# A minibinder at the surface of a bacterial polyketide cyclase

The target, a bacterial polyketide cyclase: MTTYAARLISVSIDCNWREVYDFTAEPTNFPLWASGLASGVENSGDDWTAQGPEGPIRIRFSPPNEFGVLDHVVTVAPGVEIRIPLRVVANGTGSEVTLTLFQTPGMSDEAFAADAEWVQSDLHALKALMES

The starting minibinder, 93 residues long: LFGPRVLRYYSPEQLEREYERQAAKLAELVKKYGDELVAYVEDFYLNPEERRRIVEEAKKMSLEEAKAYLIEMMKKHGNPISPENFEFYLKRQ

Predicted starting complex, target first:
Amino acid sequence: MTTYAARLISVSIDCNWREVYDFTAEPTNFPLWASGLASGVENSGDDWTAQGPEGPIRIRFSPPNEFGVLDHVVTVAPGVEIRIPLRVVANGTGSEVTLTLFQTPGMSDEAFAADAEWVQSDLHALKALMES
Amino acid sequence: LFGPRVLRYYSPEQLEREYERQAAKLAELVKKYGDELVAYVEDFYLNPEERRRIVEEAKKMSLEEAKAYLIEMMKKHGNPISPENFEFYLKRQ
């Protein structure tokens, strides 16, 4: 049984949580707030693809749901998956969006802190979009 | 989502073409919308200081110099500024 160090990275958004969920759950909105090298996503059956540096990267999103679950899995290469737990809940009349980040084996404290900073920035960008 | 966690999977050499593509797009945006991009960085990034410095330096350069500079910044920081997010911001003006 193995658990890793973890951080909960969150942002409070002054926008109704259903609106935040609806925006964020739409895969074609993903590149508009979540920065990175992928410049867009295209539907491929029940999955989505984005162009990565060495060809297509697959993304599997959670099915639509009533619980604010935005969990998704990025398959970078065969057998290489990155699981991204992402949730939206009500915070008063607005929203709290939370990503759980894990420090997997071999990840330095510096790399883990860099990952956390990137996540904080993406969530801040989502906040700015939804409040504009 | 496609930040350092995904980028770390690839070597700098594997990323070079993508950095060139992203830097070219960002360089064009710096030349066309430099001041708006500075404002965007200050509003939309939690810790904007390094990103602002990158944009301000790129504004001083020719298009080709800015492209080369931004490739180096992407190698150092991953993708520090999303051209797609900025384009969405411009549409909402």
């Amino acid at each position: 049984m193995t658990t890793y160090a973890a951080r909960l990275i969150s942002v409070s958004i002054d926008c109704n949580w259903r609106e935040v969920y609806d925006f964020t759950a739409e895969p074609t909105n993903f590149p508009l707030w979540a920065s990175g090298l992928a410049s867009g996503v295209e539907n491929s059956g029940d999955d989505w693809t984005a162009q990565g540096p060495e060809g297509p990267i697959r993304i599997r999103f959670s099915p639509p749901n009533e619980f604010g679950v935005l969990d998704h899995v990025v398959t970078v290469a065969p057998g290489v998956e990155i699981r991204i737990p992402l949730r939206v809940v009500a915070n008063g009349t607005g929203s709290e969006v939370t990503l759980t980040l894990f420090q997997t084996p071999g990840m330095s404290d510096e790399a883990f802190a860099a990952d956390a900073e990137w996540v904080q920035s993406d969530l801040h960008a989502l906040k700015a979009l939804m409040e504009s | 989502l496609f930040g350092p966690r995904v980028l770390r999977y690839y070597s700098p050499e594997q990323l070079e073409r993508e950095y060139e593509r992203q830097a070219a797009k960002l360089a064009e945006l710096v030349k066309k919308y430099g001041d708006e991009l500075v404002a965007y960085v200050e509003d939309f990034y939690l810790n904007p200081e390094e990103r602002r410095r990158i944009v301000e330096e790129a504004k001083k350069m020719s298009l080709e110099e800015a492209k080369a500079y931004l490739i180096e910044m992407m190698k150092k920081h991953g993708n520090p500024i999303s051209p797609e997010n900025f384009e969405f911001y411009l549409k909402r003006q």

The site combined hydrophobic strand residues (Ile57, Val74, Val76, Ile82), a loop from Trp33 to Ser39, another carrying Pro53 and Glu54, and the target's C-terminal helix. The binder's N-terminus and first helix lay against the strands, its second helix ran past both loops to the C-terminal helix, and its fifth helix sat by target Leu32 and Ser39.

All structures and changes in binding described here were computed, not measured. Each variant was built on the best design so far, the current lead, and compared with it.

## The target's Ser35 loop and neighbouring strands

N85I seemed to hurt predicted binding badly. Binder Asn85 had lightly touched target residues Pro31 through Ser35, and with isoleucine the complex could not be placed reliably. A small polar side chain probably suited that stretch of backbone better than a branched hydrocarbon.

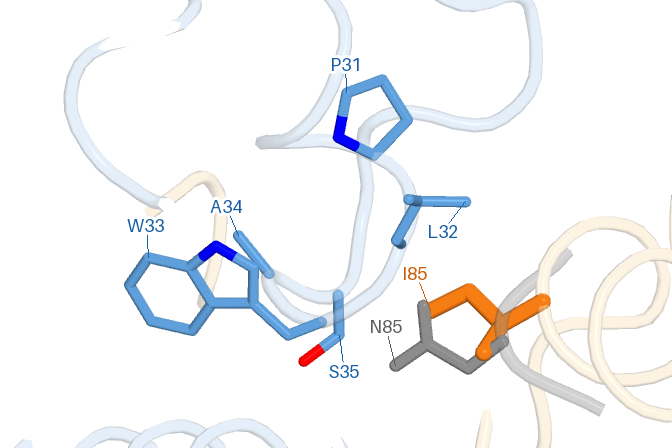
N85I beside target Pro31 to Ser35, with the old side chain gray, the new one orange and target residues blue. Each close-up shows one of several predicted models, with close polar atoms joined by dashes; only those that persist from model to model count as bonds in the text.

The V6A variant was predicted to bind less tightly than the current lead. Binder Val6, in the first helix, had rested on target Ile82, whereas alanine only grazed Ile82 and Val76, presumably too short to fill the space.

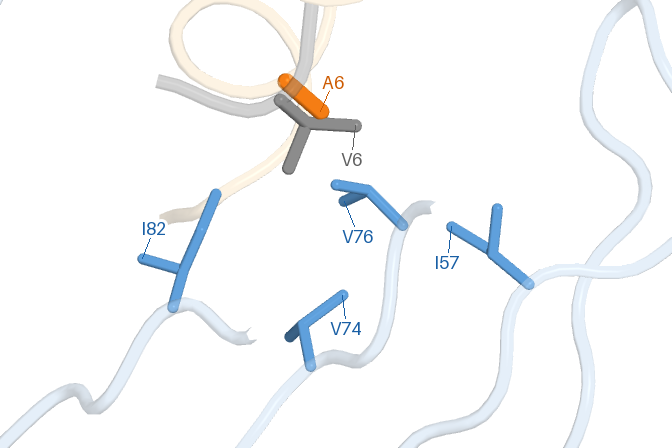
V6A with target Ile57, Val74, Val76 and Ile82.

G3M was a loss for modelled binding. Binder Gly3 had brushed target Ser35 and Trp118; methionine settled against target Gly36, while binder Phe2 exchanged target Ala50 for His72. These contacts did not clearly explain the loss.

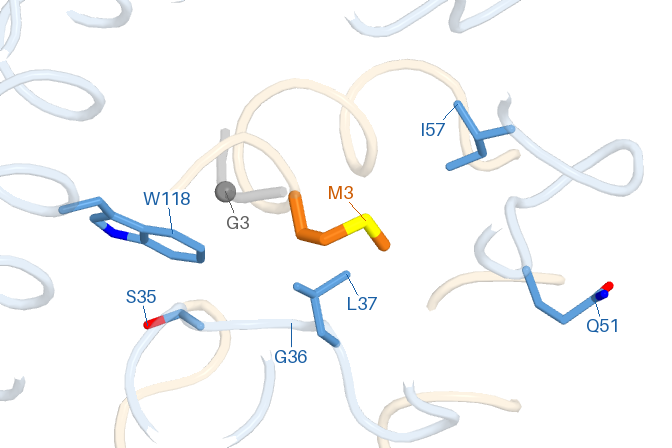
G3M near target Ser35, Gly36, Leu37 and Trp118.

With G3I and Y19L made together, binding was expected to be far poorer. One edit put a branched side chain at the start of the first helix, and the other replaced a second-helix ring lying on target Leu37. No dependable pose emerged, and neither edit could be blamed alone.

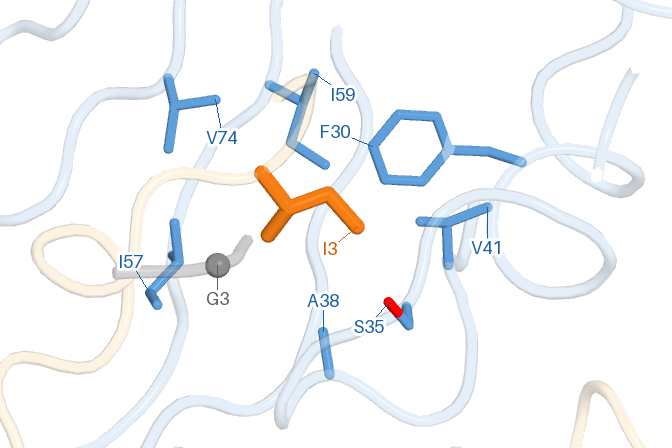
G3I laid onto the earlier design's pose, among target Phe30, Ser35, Ala38, Ile57 and Val74.

Variant N79S left predicted affinity about level. Binder Asn79, in a loop, had hydrogen-bonded to the backbone of target Gly36, while serine merely skimmed target Trp118. New contacts, including a backbone hydrogen bond between binder Gly3 and target Ser35, may have compensated. The starting design remained the current lead.

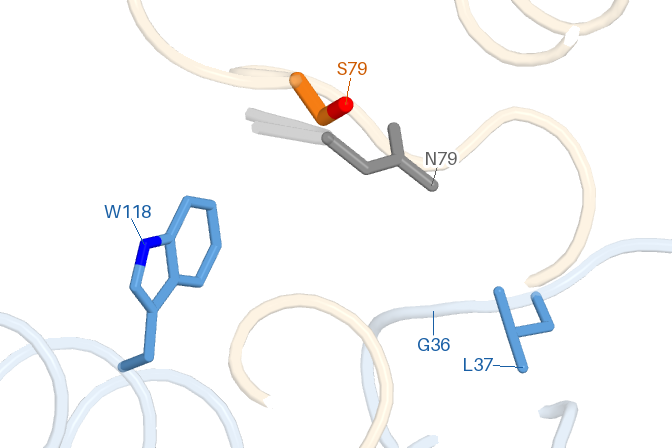
N79S with target Gly36, Leu37 and Trp118.

## The target's C-terminal helix and the Pro31 edge

With D43R and F88A, the models suggested, the binder might well bind far more avidly, and this became the current lead. At the end of the second helix, binder Arg43 kept aspartate's backbone hydrogen bond to target His124 and added bonds to Ser132 and the backbone of Ala128. In the fifth helix, Ala88 lay on target Pro31, where phenylalanine had used Leu32, and binder Asn85 gained a hydrogen bond to the backbone of target Ala34. Arginine's reach, a closer fit of the fifth helix, or both could have been responsible.

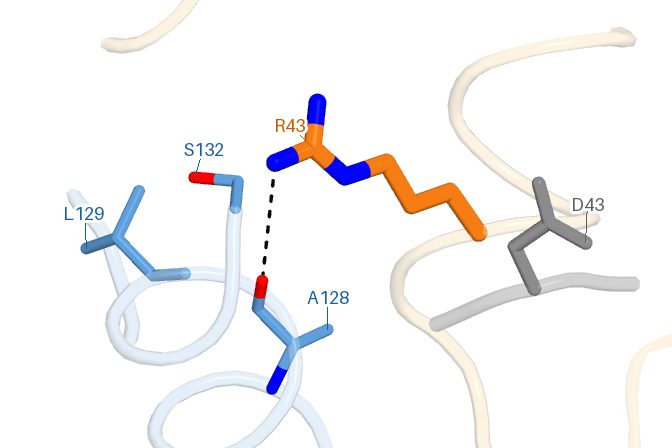
D43R with target Ala128, Leu129 and Ser132.

S82A seemed not to matter for predicted binding and was not kept. Serine in this binder loop had only brushed target Gly36, and alanine's contact with Ser35 and Gly36 was similarly faint, so the hydroxyl apparently contributed little.

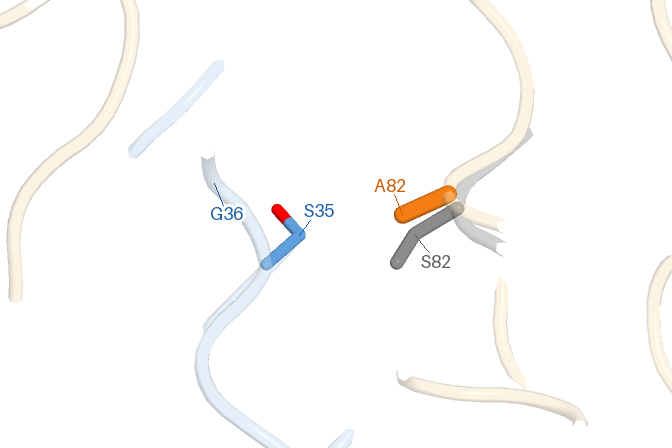
S82A beside target Ser35 and Gly36.

The variant with R8Y and E84P was computed to bind much less tightly. Binder Arg8 had formed a salt bridge with target Asp115, which tyrosine traded for packing and a hydrogen bond at Gly106. Binder Pro84 kept glutamate's contact with target Ser39 and added Ala38. The lost charge pair was a plausible cause, but so was proline's constraint on the fifth helix.

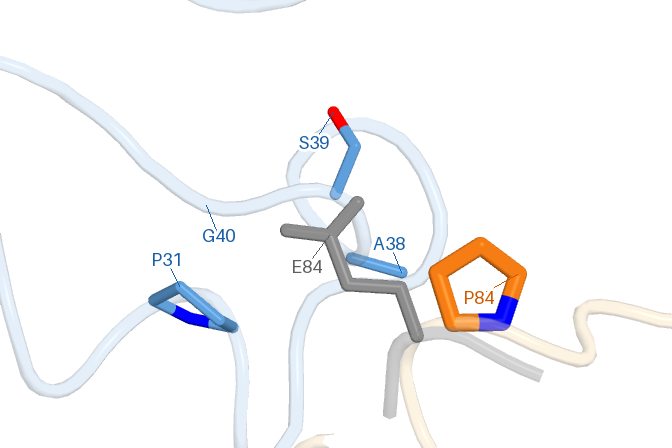
E84P near target Pro31, Ala38, Ser39 and Gly40.

Y9L with R43A was a large loss for predicted binding. Binder Leu9 retained tyrosine's contacts with target Val76 and Val80 and added Ile82, but binder Ala43 lost arginine's hydrogen bonds to target His124, Ala128 and Ser132. That pointed toward position 43, although the edits were not separated.

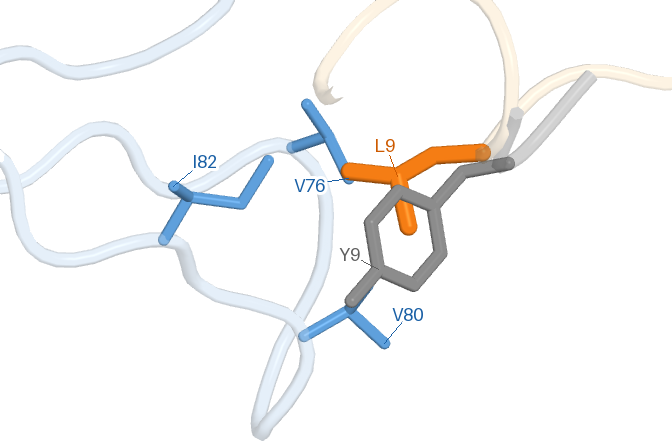
Y9L with target Val76, Val80 and Ile82.

F2Q and R8D together were expected to make binding poorer. Binder Phe2 had nestled against target Ile57, Ile59 and Val74, whereas glutamine hydrogen-bonded to Asp122 instead. Binder Asp8 replaced the salt bridge to target Asp115 with a nearby like charge. Either lost burial or repulsion could have accounted for the result.

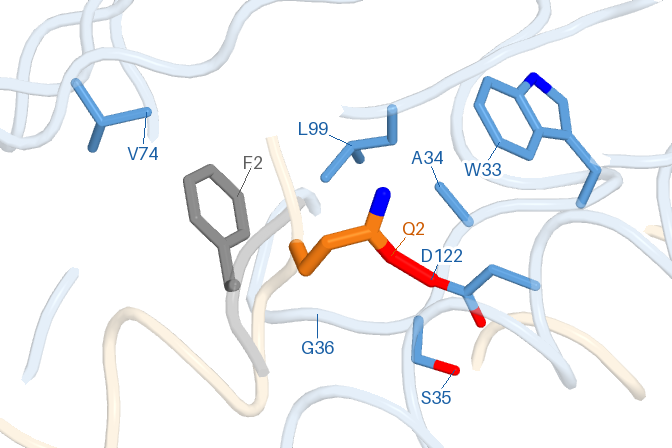
F2Q among target Trp33, Ser35, Val74, Leu99 and Asp122.

Variant L46T lowered predicted affinity. Binder Leu46, in the loop after the second helix, had spanned target Gln120, Ser121 and His124. Threonine reached only His124, suggesting that this helical surface needed a longer nonpolar side chain.

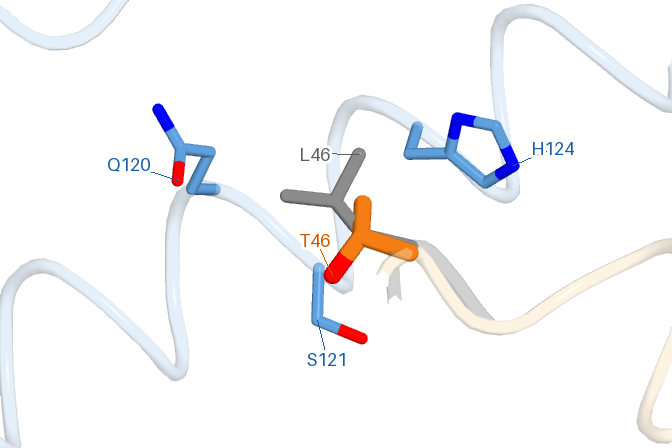
L46T with target Gln120, Ser121 and His124.

## The binder's first helix

With Y10A, the binder was modelled to bind much as before, and the edit was not kept. Binder Tyr10, just past the first helix, had covered target Pro53, Glu54 and Val76; alanine retained only Pro53. New backbone hydrogen bonds from binder Leu1 and Gly3 to target Ser35 may have offset the difference.

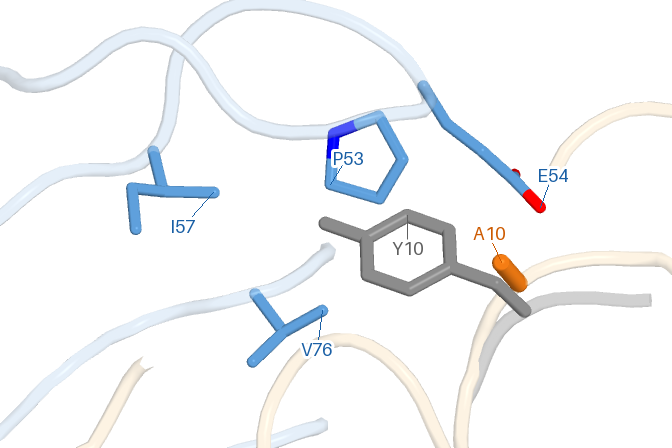
Y10A near target Pro53, Glu54, Ile57 and Val76.

G3F appeared to make little difference to computed binding and was also left behind. Like methionine, phenylalanine leaned on target Gly36, while neighbouring contacts were both gained and lost. Bulk alone therefore could not explain the earlier results at binder position 3.

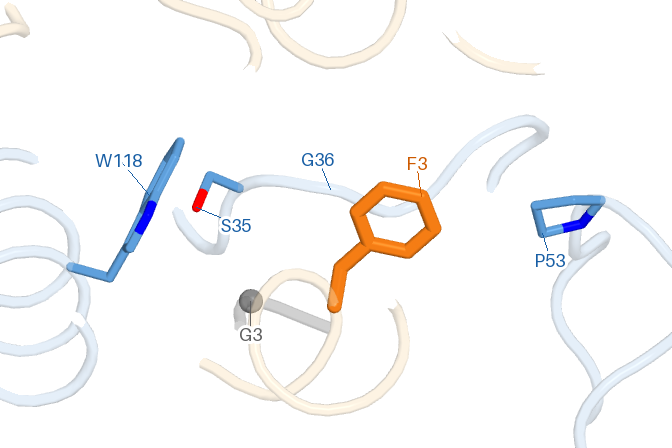
G3F with target Ser35, Gly36, Pro53 and Trp118.

The V6L variant was predicted to bind more tightly and became the current lead. Binder Val6 had been touching target Val76 and Ile82; leucine kept Val76 and extended to Pro53 and Ile57. The backbone of binder Leu1 also gained hydrogen bonds to target Ser35 and Asp122. Together with the alanine result, this suggested that the hydrophobic patch rewarded longer reach.

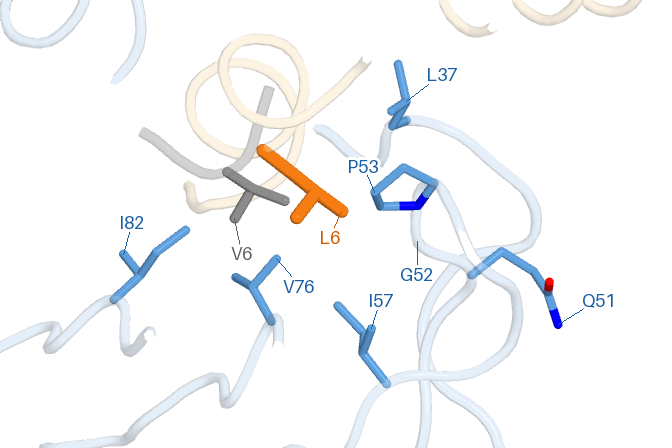
V6L among target Leu37, Pro53, Ile57, Val76 and Ile82.

## Along the binder's second helix

L46T, now made on the lead carrying Leu6, was again a loss for predicted binding. Threonine held target His124 but gave up Gln120, and nothing else shifted, which strengthened the case for leucine's own packing.

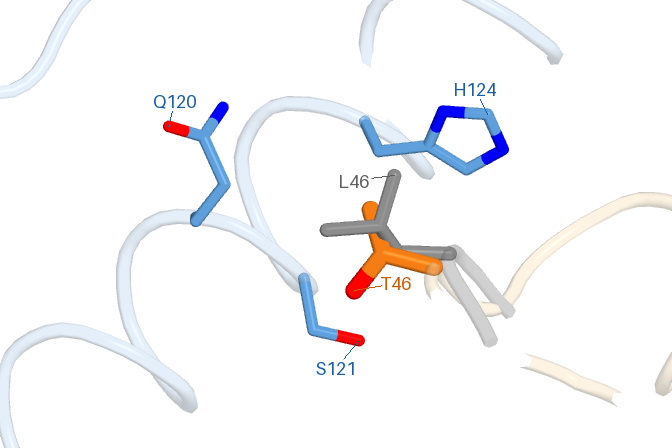
L46T beside target Gln120, Ser121 and His124.

Making P4T and Q22W was expected to weaken binding. Binder Thr4 kept proline's contact with target Trp118 but lost Ser35. In the second helix, Gln22 had grazed target Leu37, and tryptophan found no lasting partner. Binder Leu1 also lost its hydrogen bond to target Ser35, so the N-terminus may have loosened, though neither edit was isolated.

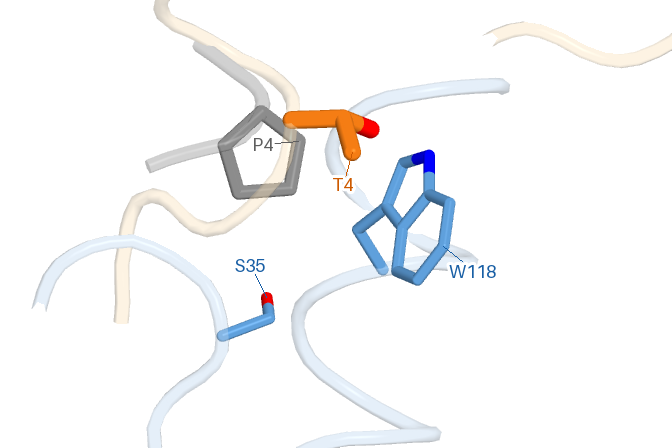
P4T with target Ser35 and Trp118.

Variant E18D brought a steep fall in predicted affinity. Binder Glu18 had lightly touched target Leu37 and Ala38, while aspartate sat against Pro53, and binder Gln14 lost its hydrogen bond to that proline's backbone. A short carboxylate may have been ill suited to a nonpolar ring next to the target's acidic Glu54.

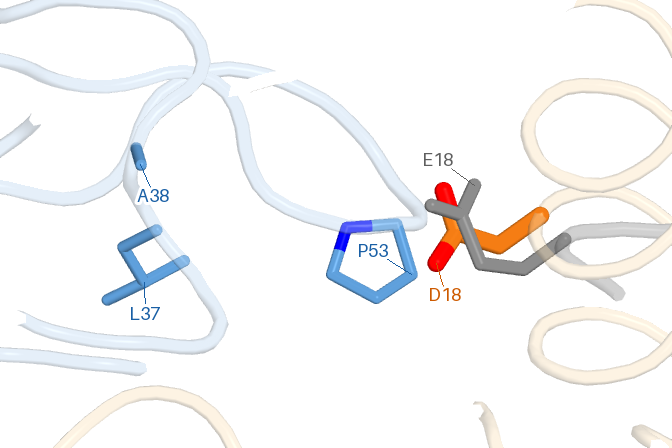
E18D near target Leu37, Ala38 and Pro53.

With E18W, the prediction was that the binder might well bind more avidly, and the edit was kept. Tryptophan also lay on target Pro53, but offered an uncharged aromatic surface, probably a better partner for proline. Binder Gln14 lost its hydrogen bond here too, but binder Arg21 took up one to the same residue's backbone, and binder Tyr10 and Gln14 regained contact with target Glu54.

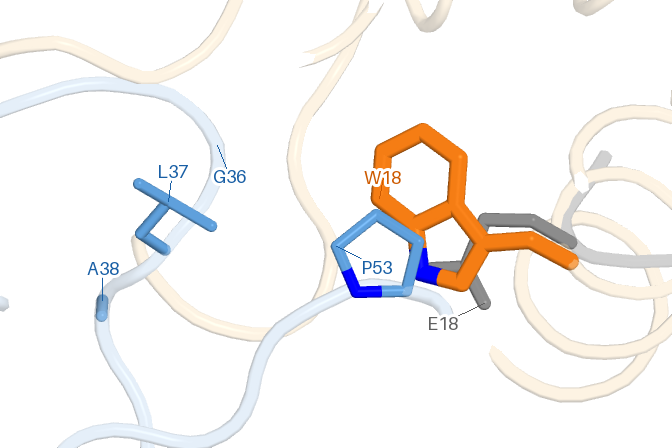
E18W with target Gly36, Leu37, Ala38 and Pro53.

## The whole interface

The best design carried V6L, E18W, D43R and F88A. It was predicted to bind far better than the start, with a confidently modelled interface.

Its sequence: LFGPRLLRYYSPEQLERWYERQAAKLAELVKKYGDELVAYVERFYLNPEERRRIVEEAKKMSLEEAKAYLIEMMKKHGNPISPENFEAYLKRQ

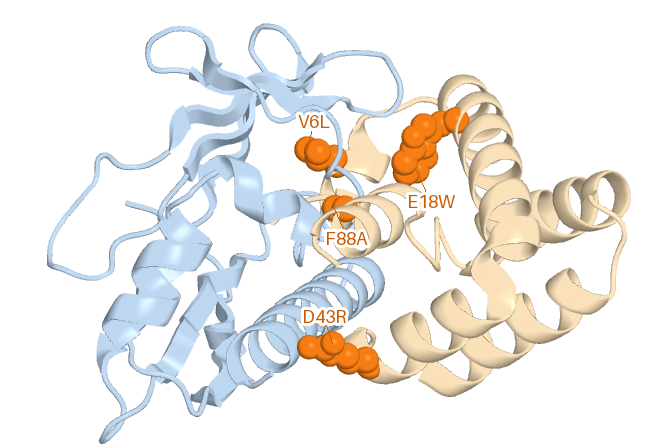
The final complex, with the target pale blue, the binder pale orange and side chains that differ from the start as orange spheres.

The predictions favored a hydrophobic N-terminal segment on the target's strands, with binder Phe2 and a leucine at position 6, and an aromatic residue at binder position 18 against target Pro53. Along the target's C-terminal helix they favored binder Leu46, with the unvaried Phe44 packed nearby. Paired edits gave less direct support to binder Phe2, Pro4, Arg8 opposite target Asp115, and Arg43 reaching target Ser132. Near target Pro31, the preferred fifth helix had a polar Asn85 and a small Ala88, the latter never tested alone.

Binder positions 10, 79 and 82 tolerated smaller side chains, and position 3 followed no simple size rule. The predictions argued against shortening binder residues 6 or 46, placing aspartate at 18 or isoleucine at 85, and, more tentatively, giving up the arginines at 8 and 43.